# Reading a Binder Interface on a WYL Domain-Containing Protein

## The surface being covered

The target is a WYL domain-containing protein from Geodermatophilaceae, possibly one domain of a longer chain. The binder is a small protein of 75 residues. All structures and binding outcomes here are computed; none has been measured.

Target sequence: MPDMASDLRRIDPPRVVQVQLDDGRWVEGFQDAWVRQSDGSWRASVSYRLDHEWGRGTHLAALPPERVRLAAILDSVKEL

Starting binder sequence: SIDFDFEIFEKPDTVFIRDKDGNKVEIDKEKLNELLVKKFGDIVLKASAKGVSLSELIAENPAEFAKFFEKIFKQ

Co-folded model of the target and the binder:
Amino acid sequence: MPDMASDLRRIDPPRVVQVQLDDGRWVEGFQDAWVRQSDGSWRASVSYRLDHEWGRGTHLAALPPERVRLAAILDSVKEL
Amino acid sequence: SIDFDFEIFEKPDTVFIRDKDGNKVEIDKEKLNELLVKKFGDIVLKASAKGVSLSELIAENPAEFAKFFEKIFKQ
């Protein structure tokens, strides 16, 4: 029986990332893991928040790596 | 799951959850907290002791909470 633990690589602690939305915008979020697909590829397990007129929603999604990038490295990295 | 997509909205007394297929669940925050303590135990209690909100805990652990929410929608 396949084990989900073998198809999940945790990132502990979760890291701050940017996530690309379907409209091309990049928003800030968190990544807690890589999850392996049935075809052998990996997706990032991420969360991000979007504001709506009626409130803020939290999204949880497994996204391909090209839709996820590291945010600014917090303690030691300066943006140019 | 591998291709999960959940949207969670926190209201004053309830949490609204929508999955990738458009199925919707609305659950009392008190009931959701009971289910999460039952499922995750110490993680939820330790987060509460550190002042981490439930929304923050969910946002920091998308893979674990996605598995949990999938079970809610599967029955």
């Amino acid at each position: 029986m396949p084990d989900m633990a073998s198809d999940l690589r945790r990132i502990d602690p979760p890291r701050v990332v940017q996530v690309q939305l379907d409209d091309g915008r990049w928003v800030e979020g968190f990544q807690d893991a890589w999850v392996r697909q049935s075809d052998g590829s990996w997706r990032a397990s991420v969360s991000y928040r979007l504001d709506h007129e009626w409130g803020r929603g939290t999204h949880l999604a497994a996204l391909p790596p090209e839709r996820v990038r590291l945010a600014a490295i917090l303690d030691s990295v300066k943006e140019l | 799951s591998i291709d999960f997509d959940f949207e969670i909205f926190e209201k004053p007394d309830t949490v609204f959850i929508r999955d990738k297929d458009g199925n919707k669940v609305e659950i009392d925050k008190e009931k959701l907290n009971e289910l999460l303590v039952k499922k995750f135990g110490d993680i939820v209690l330790k987060a509460s002791a550190k002042g981490v909100s439930l929304s923050e805990l969910i946002a920091e652990n998308p893979a674990e909470f996605a598995k949990f929410f999938e079970k809610i929608f599967k029955q």

The covered surface is mostly strands. Near its middle sits the target's L60, a greasy residue flanked by A61 and A62. To one side are H52, W54, R56 and H59; to the other, D32, S45, V46 and S47. Charge is scattered around, notably R10, D32, R43 and R49.

The starting binder lays its first strand along the target's T58 to A62, with backbone H-bonds from F4, F6 and I8. Its helices 3 and 4 cover the D32 and S45 side, where I58, P62 and F69 pack and E64 forms a salt bridge with R10.

Each step below makes edits to the parent, the best design so far. Try answering each question before reading on.

## Strand 1 beside the target's W54

The first step combines F9I and S55K. In the parent, the binder's F9 packs on the target's W54 and R56, while S55 on helix 3 only grazes R49. Would you expect F9I with S55K to help this binder engage the target?

Result: No, the pair is predicted to hinder engagement severely. The parent stays. The model finds no dependable placement for this variant, so there are no new contacts to read. One possible reason is that K55 brings a positive charge towards the target's R49, though the pair cannot be separated.

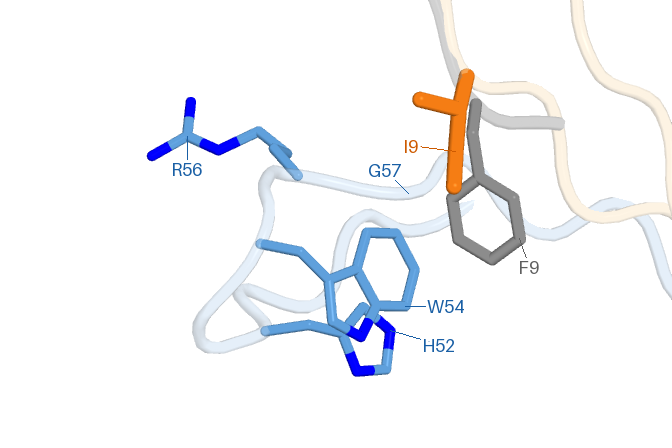
Close-up of F9I, laid onto the earlier design's pose, near the target's H52, W54, R56 and G57, with the old side chain gray, the new one orange and target residues blue. Dashes in these pictures mark polar contacts in a single prediction; the description keeps to bonds found in a majority of the models.

The next step combines E7K and F9L. The binder's E7 H-bonds to the target's H52 and packs on H59; F9 packs on W54 and R56. Would the E7K and F9L variant be preferred over the parent for engaging the target?

Result: No; neither is predicted to bind better, and the parent is kept. K7 still packs on H59 but loses the H-bond to H52. L9 packs on W54 and G55. Leucine is still nonpolar, which probably helps it keep its hold on W54.

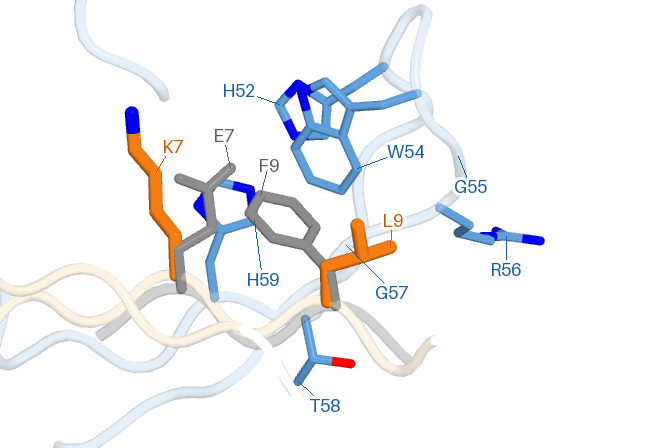
Close-up of E7K and F9L near the target's H52, W54, H59 and neighboring residues.

## Around the target's L60

This step combines F4M and I58L. The binder's F4 packs on the target's S45, L60, A61 and A62 and shares a backbone H-bond with A62. I58, on helix 3, packs on L60. Would you be able to tell whether F4M with I58L damages this interface?

Result: Yes, predicted binding suffers badly, and the parent is unchanged. The variant gives no reliable pose. Both new side chains are still nonpolar, so lost greasiness is not an obvious culprit, and the contacts do not explain the drop.

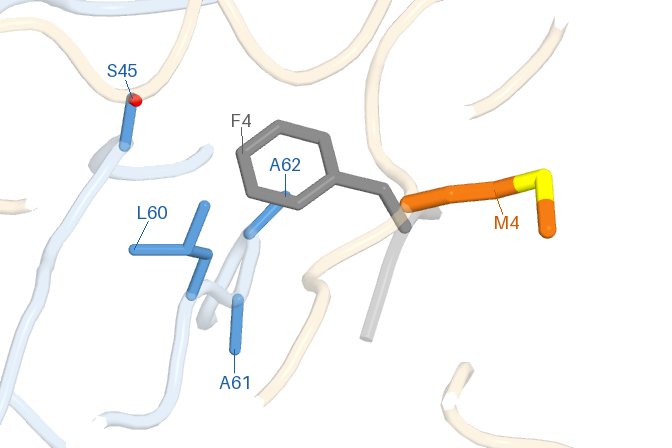
Close-up of F4M, laid onto the earlier design's pose, near the target's S45, L60, A61 and A62.

Now F6L and P62L are made together. The binder's F6 packs on the target's L60 and pairs with it through the backbone. P62, on helix 4, packs on D32, V46, S47 and L60. Would you expect these edits to help engagement?

Result: No, they are predicted to set engagement back by a wide margin. The parent carries on. Again the binding pose is too uncertain to interpret. Losing proline's rigid ring at 62 may contribute, but F6L changes at the same time.

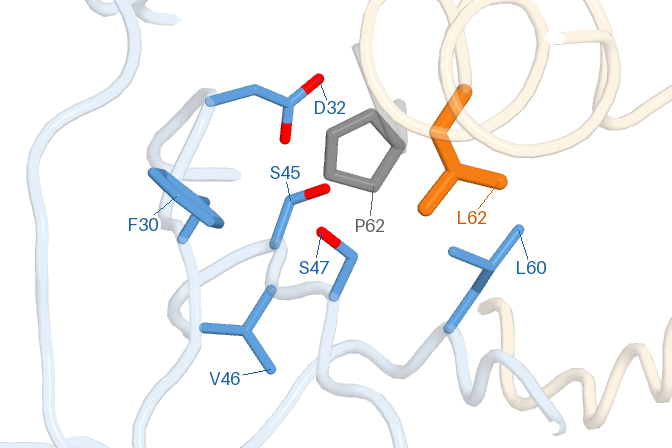
Close-up of P62L near the target's F30, D32, V46, S47 and L60.

The following step returns to both flanks of L60 with F4Y and P62Q. The old residues make the contacts just described: F4 with S45 and L60 to A62, P62 with D32, V46, S47 and L60. Would this variant be preferred over the parent?

Result: No, the parent is predicted to bind far better and is retained. No trustworthy pose emerges. Both edits add polarity where the old side chains pack on nonpolar residues, a plausible but unseparated cause.

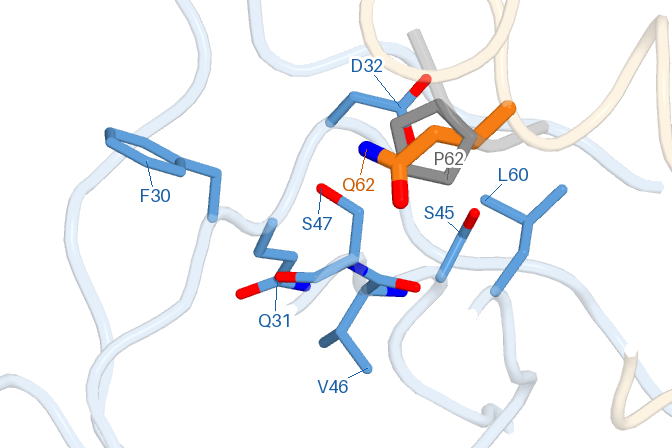
Close-up of P62Q near the target's F30, Q31, D32, V46, S47 and L60.

## Strand 1 facing helices 3 and 4

Here F9R joins F69H. The binder's F9 packs on the target's W54 and R56; F69, late in helix 4, packs on L60. Can you tell whether this pair damages the interface?

Result: Yes, binding is predicted to suffer heavily, so the parent remains. The model cannot settle where the binder sits. R9 would place a positive charge near the target's R56, and that repulsion may contribute.

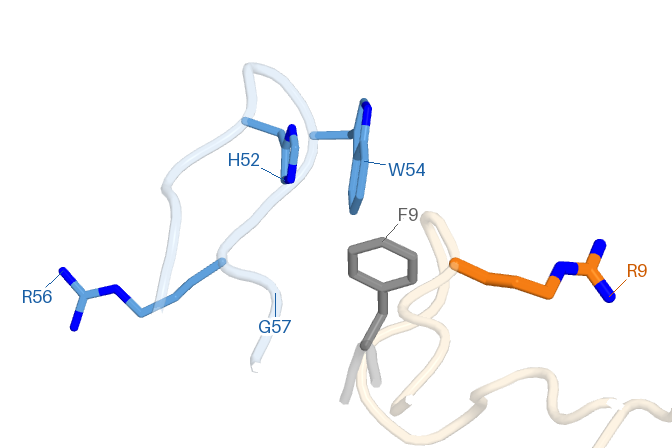
Close-up of F9R, laid onto the earlier design's pose, near the target's H52, W54, R56 and G57.

The next edits are E64Q and F65Y, neighbors on helix 4. The binder's E64 forms a salt bridge with the target's R10, and F65 lightly brushes L60. Would you expect them to help?

Result: No, a large loss of engagement is predicted. The parent is not replaced. The new contacts cannot be read with confidence. Q64 has no charge to offer R10, which may matter, although F65Y could also be responsible.

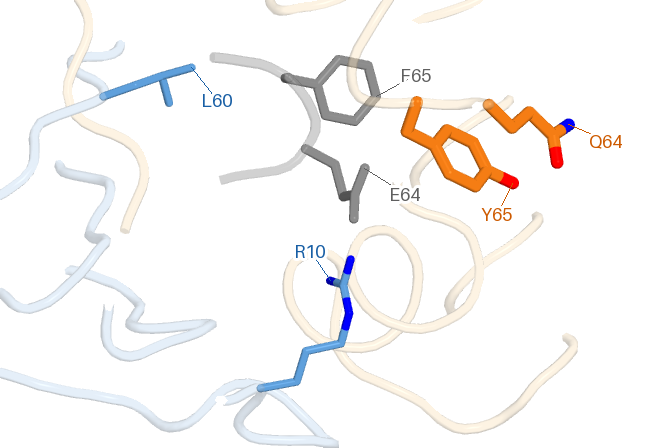
Close-up of E64Q and F65Y, laid onto the earlier design's pose, near the target's R10 and L60.

I8V and E56D come next. The binder's I8 pairs with the target's T58 through the backbone and packs on L60. E56, on helix 3, comes only lightly near R49. Would this variant be preferred over the parent?

Result: No; the two are predicted to bind about equally well, and the parent stays. V8 keeps the backbone H-bond but loses its packing on L60. D56 gains a salt bridge with R49, and the binder's S55 adds an H-bond to R49. These gains may offset the smaller side chain at 8.

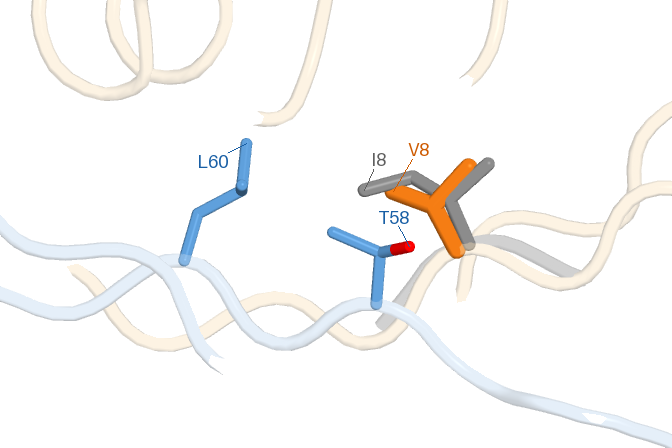
Close-up of I8V near the target's T58 and L60.

This step places two prolines, E7P and A63P. The binder's E7 H-bonds to the target's H52 and packs on H59. A63, on helix 4, makes backbone H-bonds to D32 and S45. Would these edits damage the interface?

Result: Yes, binding is predicted to fall sharply, and the parent is kept. The model offers no firm pose. Proline lacks the backbone hydrogen that other residues have, so it may disturb the strand, the helix or both.

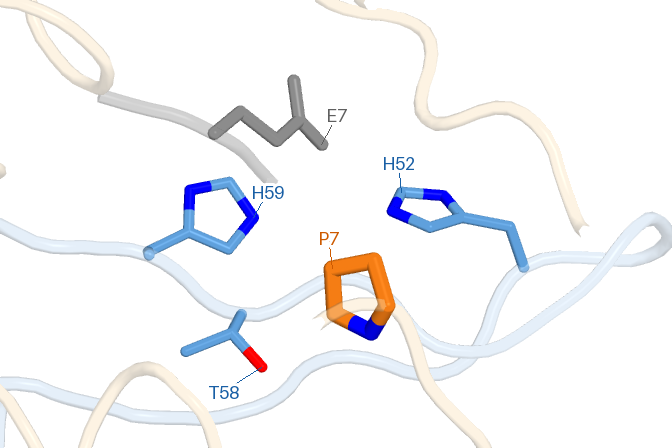
Close-up of E7P, laid onto the earlier design's pose, near the target's H52, T58 and H59.

## Where helix 3 meets helix 4

E60R and A63F are made together. The binder's E60 barely reaches the target's P14 and D32, while A63 contributes its backbone H-bonds to D32 and S45. Would you expect this pair to help?

Result: Yes, it is predicted to improve engagement, and this variant becomes the parent. R60 packs on F30. F63 packs on L8, V35 and S45 while keeping both backbone H-bonds; the binder's E7 loses its H-bond to H52. The larger nonpolar side chain at 63 probably helps, but the edits are not tested apart.

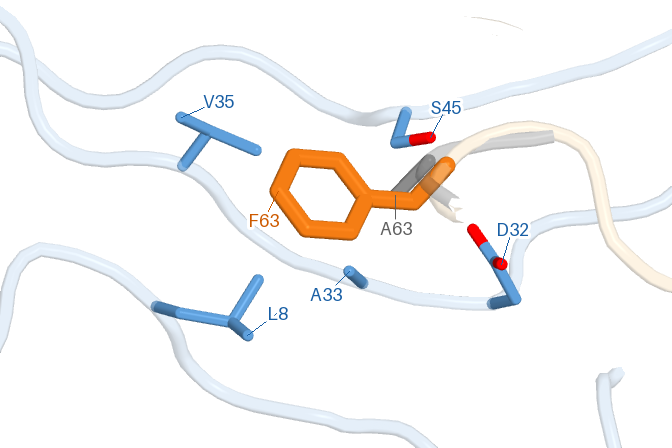
Close-up of A63F near the target's L8, D32, A33, V35 and S45.

On this new parent, the step is F4Y with P62F. The binder's F4 still packs on the target's S45 and L60 to A62, and P62 on D32, V46, S47 and L60. Would the variant be preferred?

Result: No, the parent is predicted to be far better and stays. Y4 loses S45 but keeps its backbone H-bond. F62 reaches more residues, including P14, F30 and Q31, and gains a backbone H-bond to D32. Elsewhere, A59 loses its backbone H-bond to S47 and R60 its packing on F30. The bulk of F62 may disturb these neighbors; more contacts do not guarantee a better prediction.

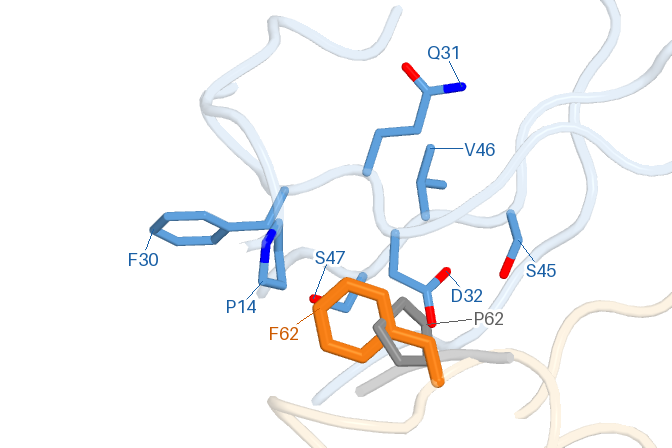
Close-up of P62F near the target's P14, F30, Q31, D32, V46 and S47.

## Strand 1 and the far end of helix 4

I8M and F69M put two methionines into the binder. I8 packs on the target's T58 and L60 and pairs with T58 through the backbone; F69 packs on L60. Is the interface damaged?

Result: Yes, binding is predicted to be worse, and the parent holds its place. M8 keeps the backbone H-bond but loses its side-chain packing, a likely contributor. M69 still packs on L60, and E7 regains its H-bond to H52.

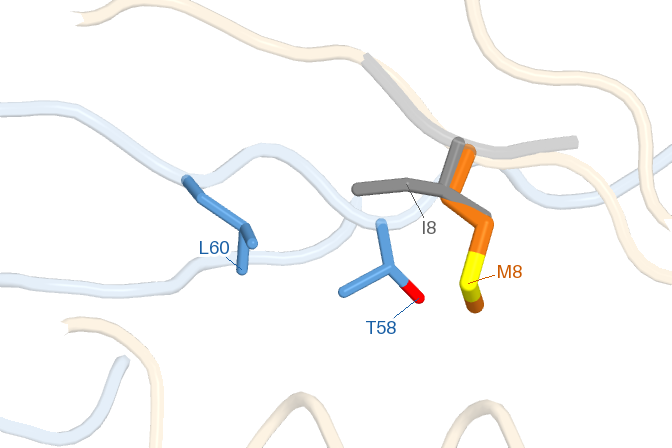
Close-up of I8M near the target's T58 and L60.

Next come F9I and F63M. The binder's F9 now packs on the target's W54 and G57, and F63 on L8, V35 and S45. Would you expect the pair to help?

Result: No, engagement is predicted to be essentially unaffected. The parent is not replaced. I9 keeps W54; M63 keeps L8, S45 and both backbone H-bonds but loses V35. Both replacements remain nonpolar, which may be why the change costs little.

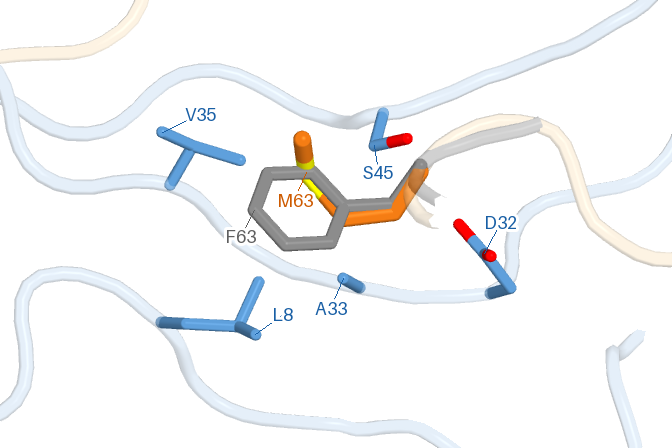
Close-up of F63M near the target's L8, D32, A33, V35 and S45.

S1N and A66V involve lighter contacts. The binder's S1 skims the target's Q37 and S38, and A66 barely meets L60. Would this variant be preferred?

Result: No, the parent is predicted to bind better and continues. N1 also comes near the target's own D3, V66 has no lasting contact, and F63 gains packing on A33. These small shifts do not explain the loss.

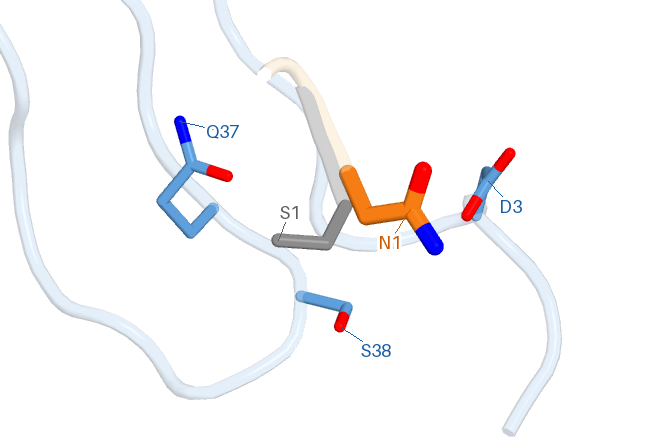
Close-up of S1N near the target's D3, Q37 and S38.

F9N and F69L follow. The binder's F9 packs on the target's W54 and G57, and F69 on L60. Do these edits damage the interface?

Result: No, binding is predicted to hold at about the same level, and the parent is retained. N9 still packs on W54, while L69 only grazes L60. E7 loses an H-bond to H59, and K67 comes near the like-charged R10. The surviving W54 contact may soften the effect of these losses.

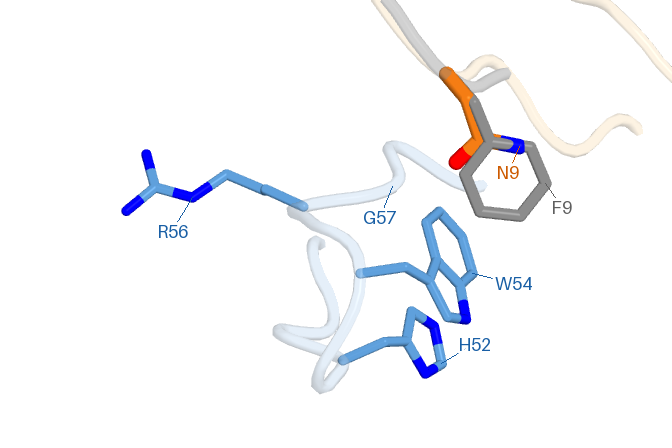
Close-up of F9N near the target's H52, W54, R56 and G57.

## Charges along strand 1 and helix 4

D3N and D5K alter the binder's acidic start. D3 forms a salt bridge with the target's R43; D5 lightly touches L60 and A61. Would you expect these edits to help?

Result: Yes, better engagement is predicted, and the variant becomes the new parent. N3 H-bonds to R43, while K5 keeps the same light touches. F6 gains packing on L60, E7 loses its H-bond to H59, and K67 sits near R10. The contacts do not clearly explain the gain.

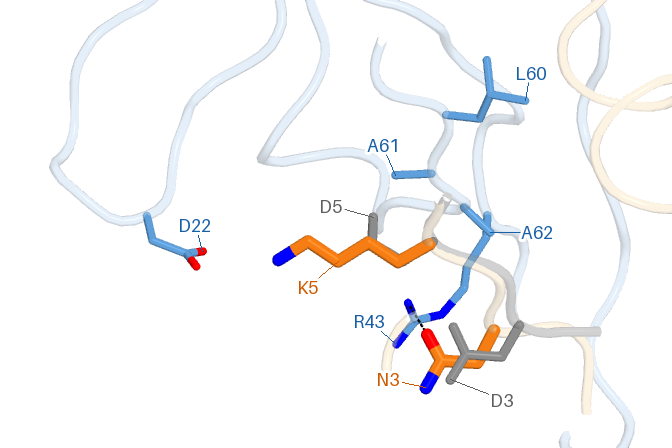
Close-up of D3N and D5K near the target's D22, R43, L60, A61 and A62.

From there, the step is E7V with E64D. The binder's E7 packs on the target's H59, and E64 holds its salt bridge with R10. Would this variant be preferred?

Result: Yes, it is predicted to bind better, and it becomes the parent. V7 packs on both W54 and H59. D64 keeps the salt bridge but sits near the like-charged D32. N3 loses its H-bond to R43, and K67 no longer crowds R10. Nonpolar V7 probably suits W54, though E64D may share the credit.

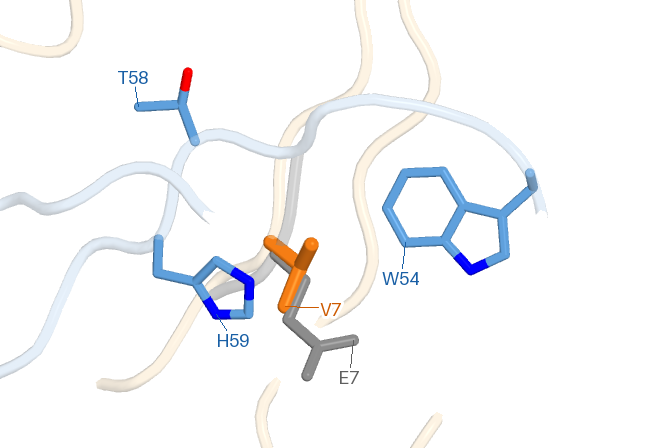
Close-up of E7V near the target's W54, T58 and H59.

D21N and F65I are made on that parent. The binder's D21, in a loop, has no lasting target contact; F65 brushes the target's L60. Is the interface damaged?

Result: No, binding is predicted to hold, with no real gain, so the parent stays. N21 remains without a steady contact. I65 packs on L60, and D64 moves out of D32's close company. The extra nonpolar contact is apparently not enough to change the outcome.

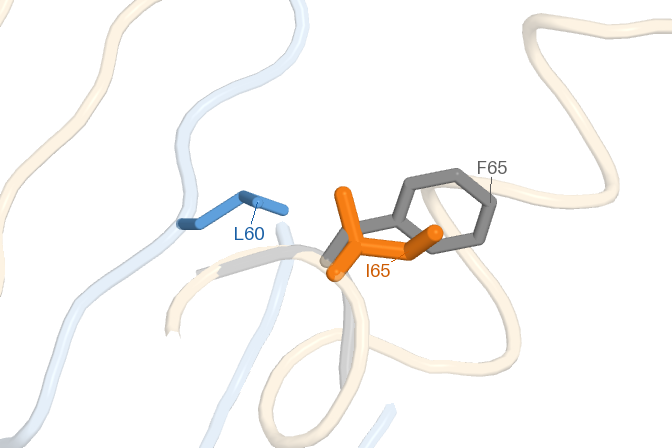
Close-up of F65I near the target's L60.

## What this target wants from a binder

The best design is the parent left standing, carrying D3N, D5K, E7V, E60R, A63F and E64D. It is predicted to be far better than the starting binder.

Final binder sequence: SINFKFVIFEKPDTVFIRDKDGNKVEIDKEKLNELLVKKFGDIVLKASAKGVSLSELIARNPFDFAKFFEKIFKQ

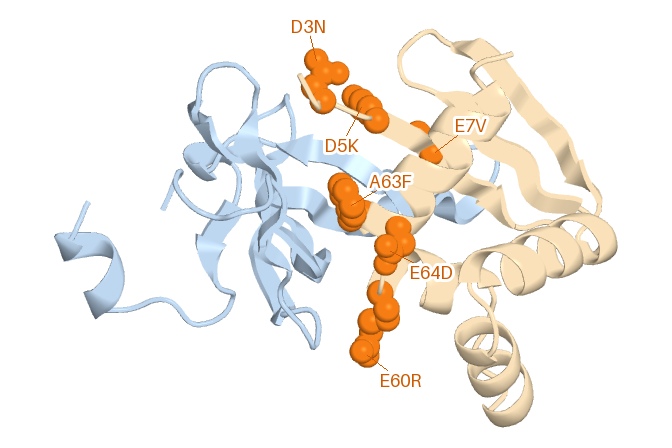
The whole final complex, with the target pale blue, the binder pale orange and the side chains that differ from the start as orange spheres.

The predictions favor a nonpolar core over the target's L60, built from F4, F6, I8, I58 and F69. F4 and P62 deserve caution: every variant that changes either does much worse, though always alongside another edit. At 8, keep a side chain that packs well; valine holds level only with new contacts to R49, and methionine arrives in a worse pair.

Beside W54, valine at 7 appears in an improved pair. Position 9 is more forgiving: leucine, isoleucine and asparagine each appear in a variant that holds level, but arginine near R56 looks risky.

At 63, the predictions favor a large nonpolar side chain that reaches L8 and S45, with the backbone H-bonds to D32 and S45 kept. Avoid proline there and at 7. At 64, keep an acid for R10. At 3, the salt bridge with R43 seems dispensable. Because edits came in pairs, these are leads to test one at a time.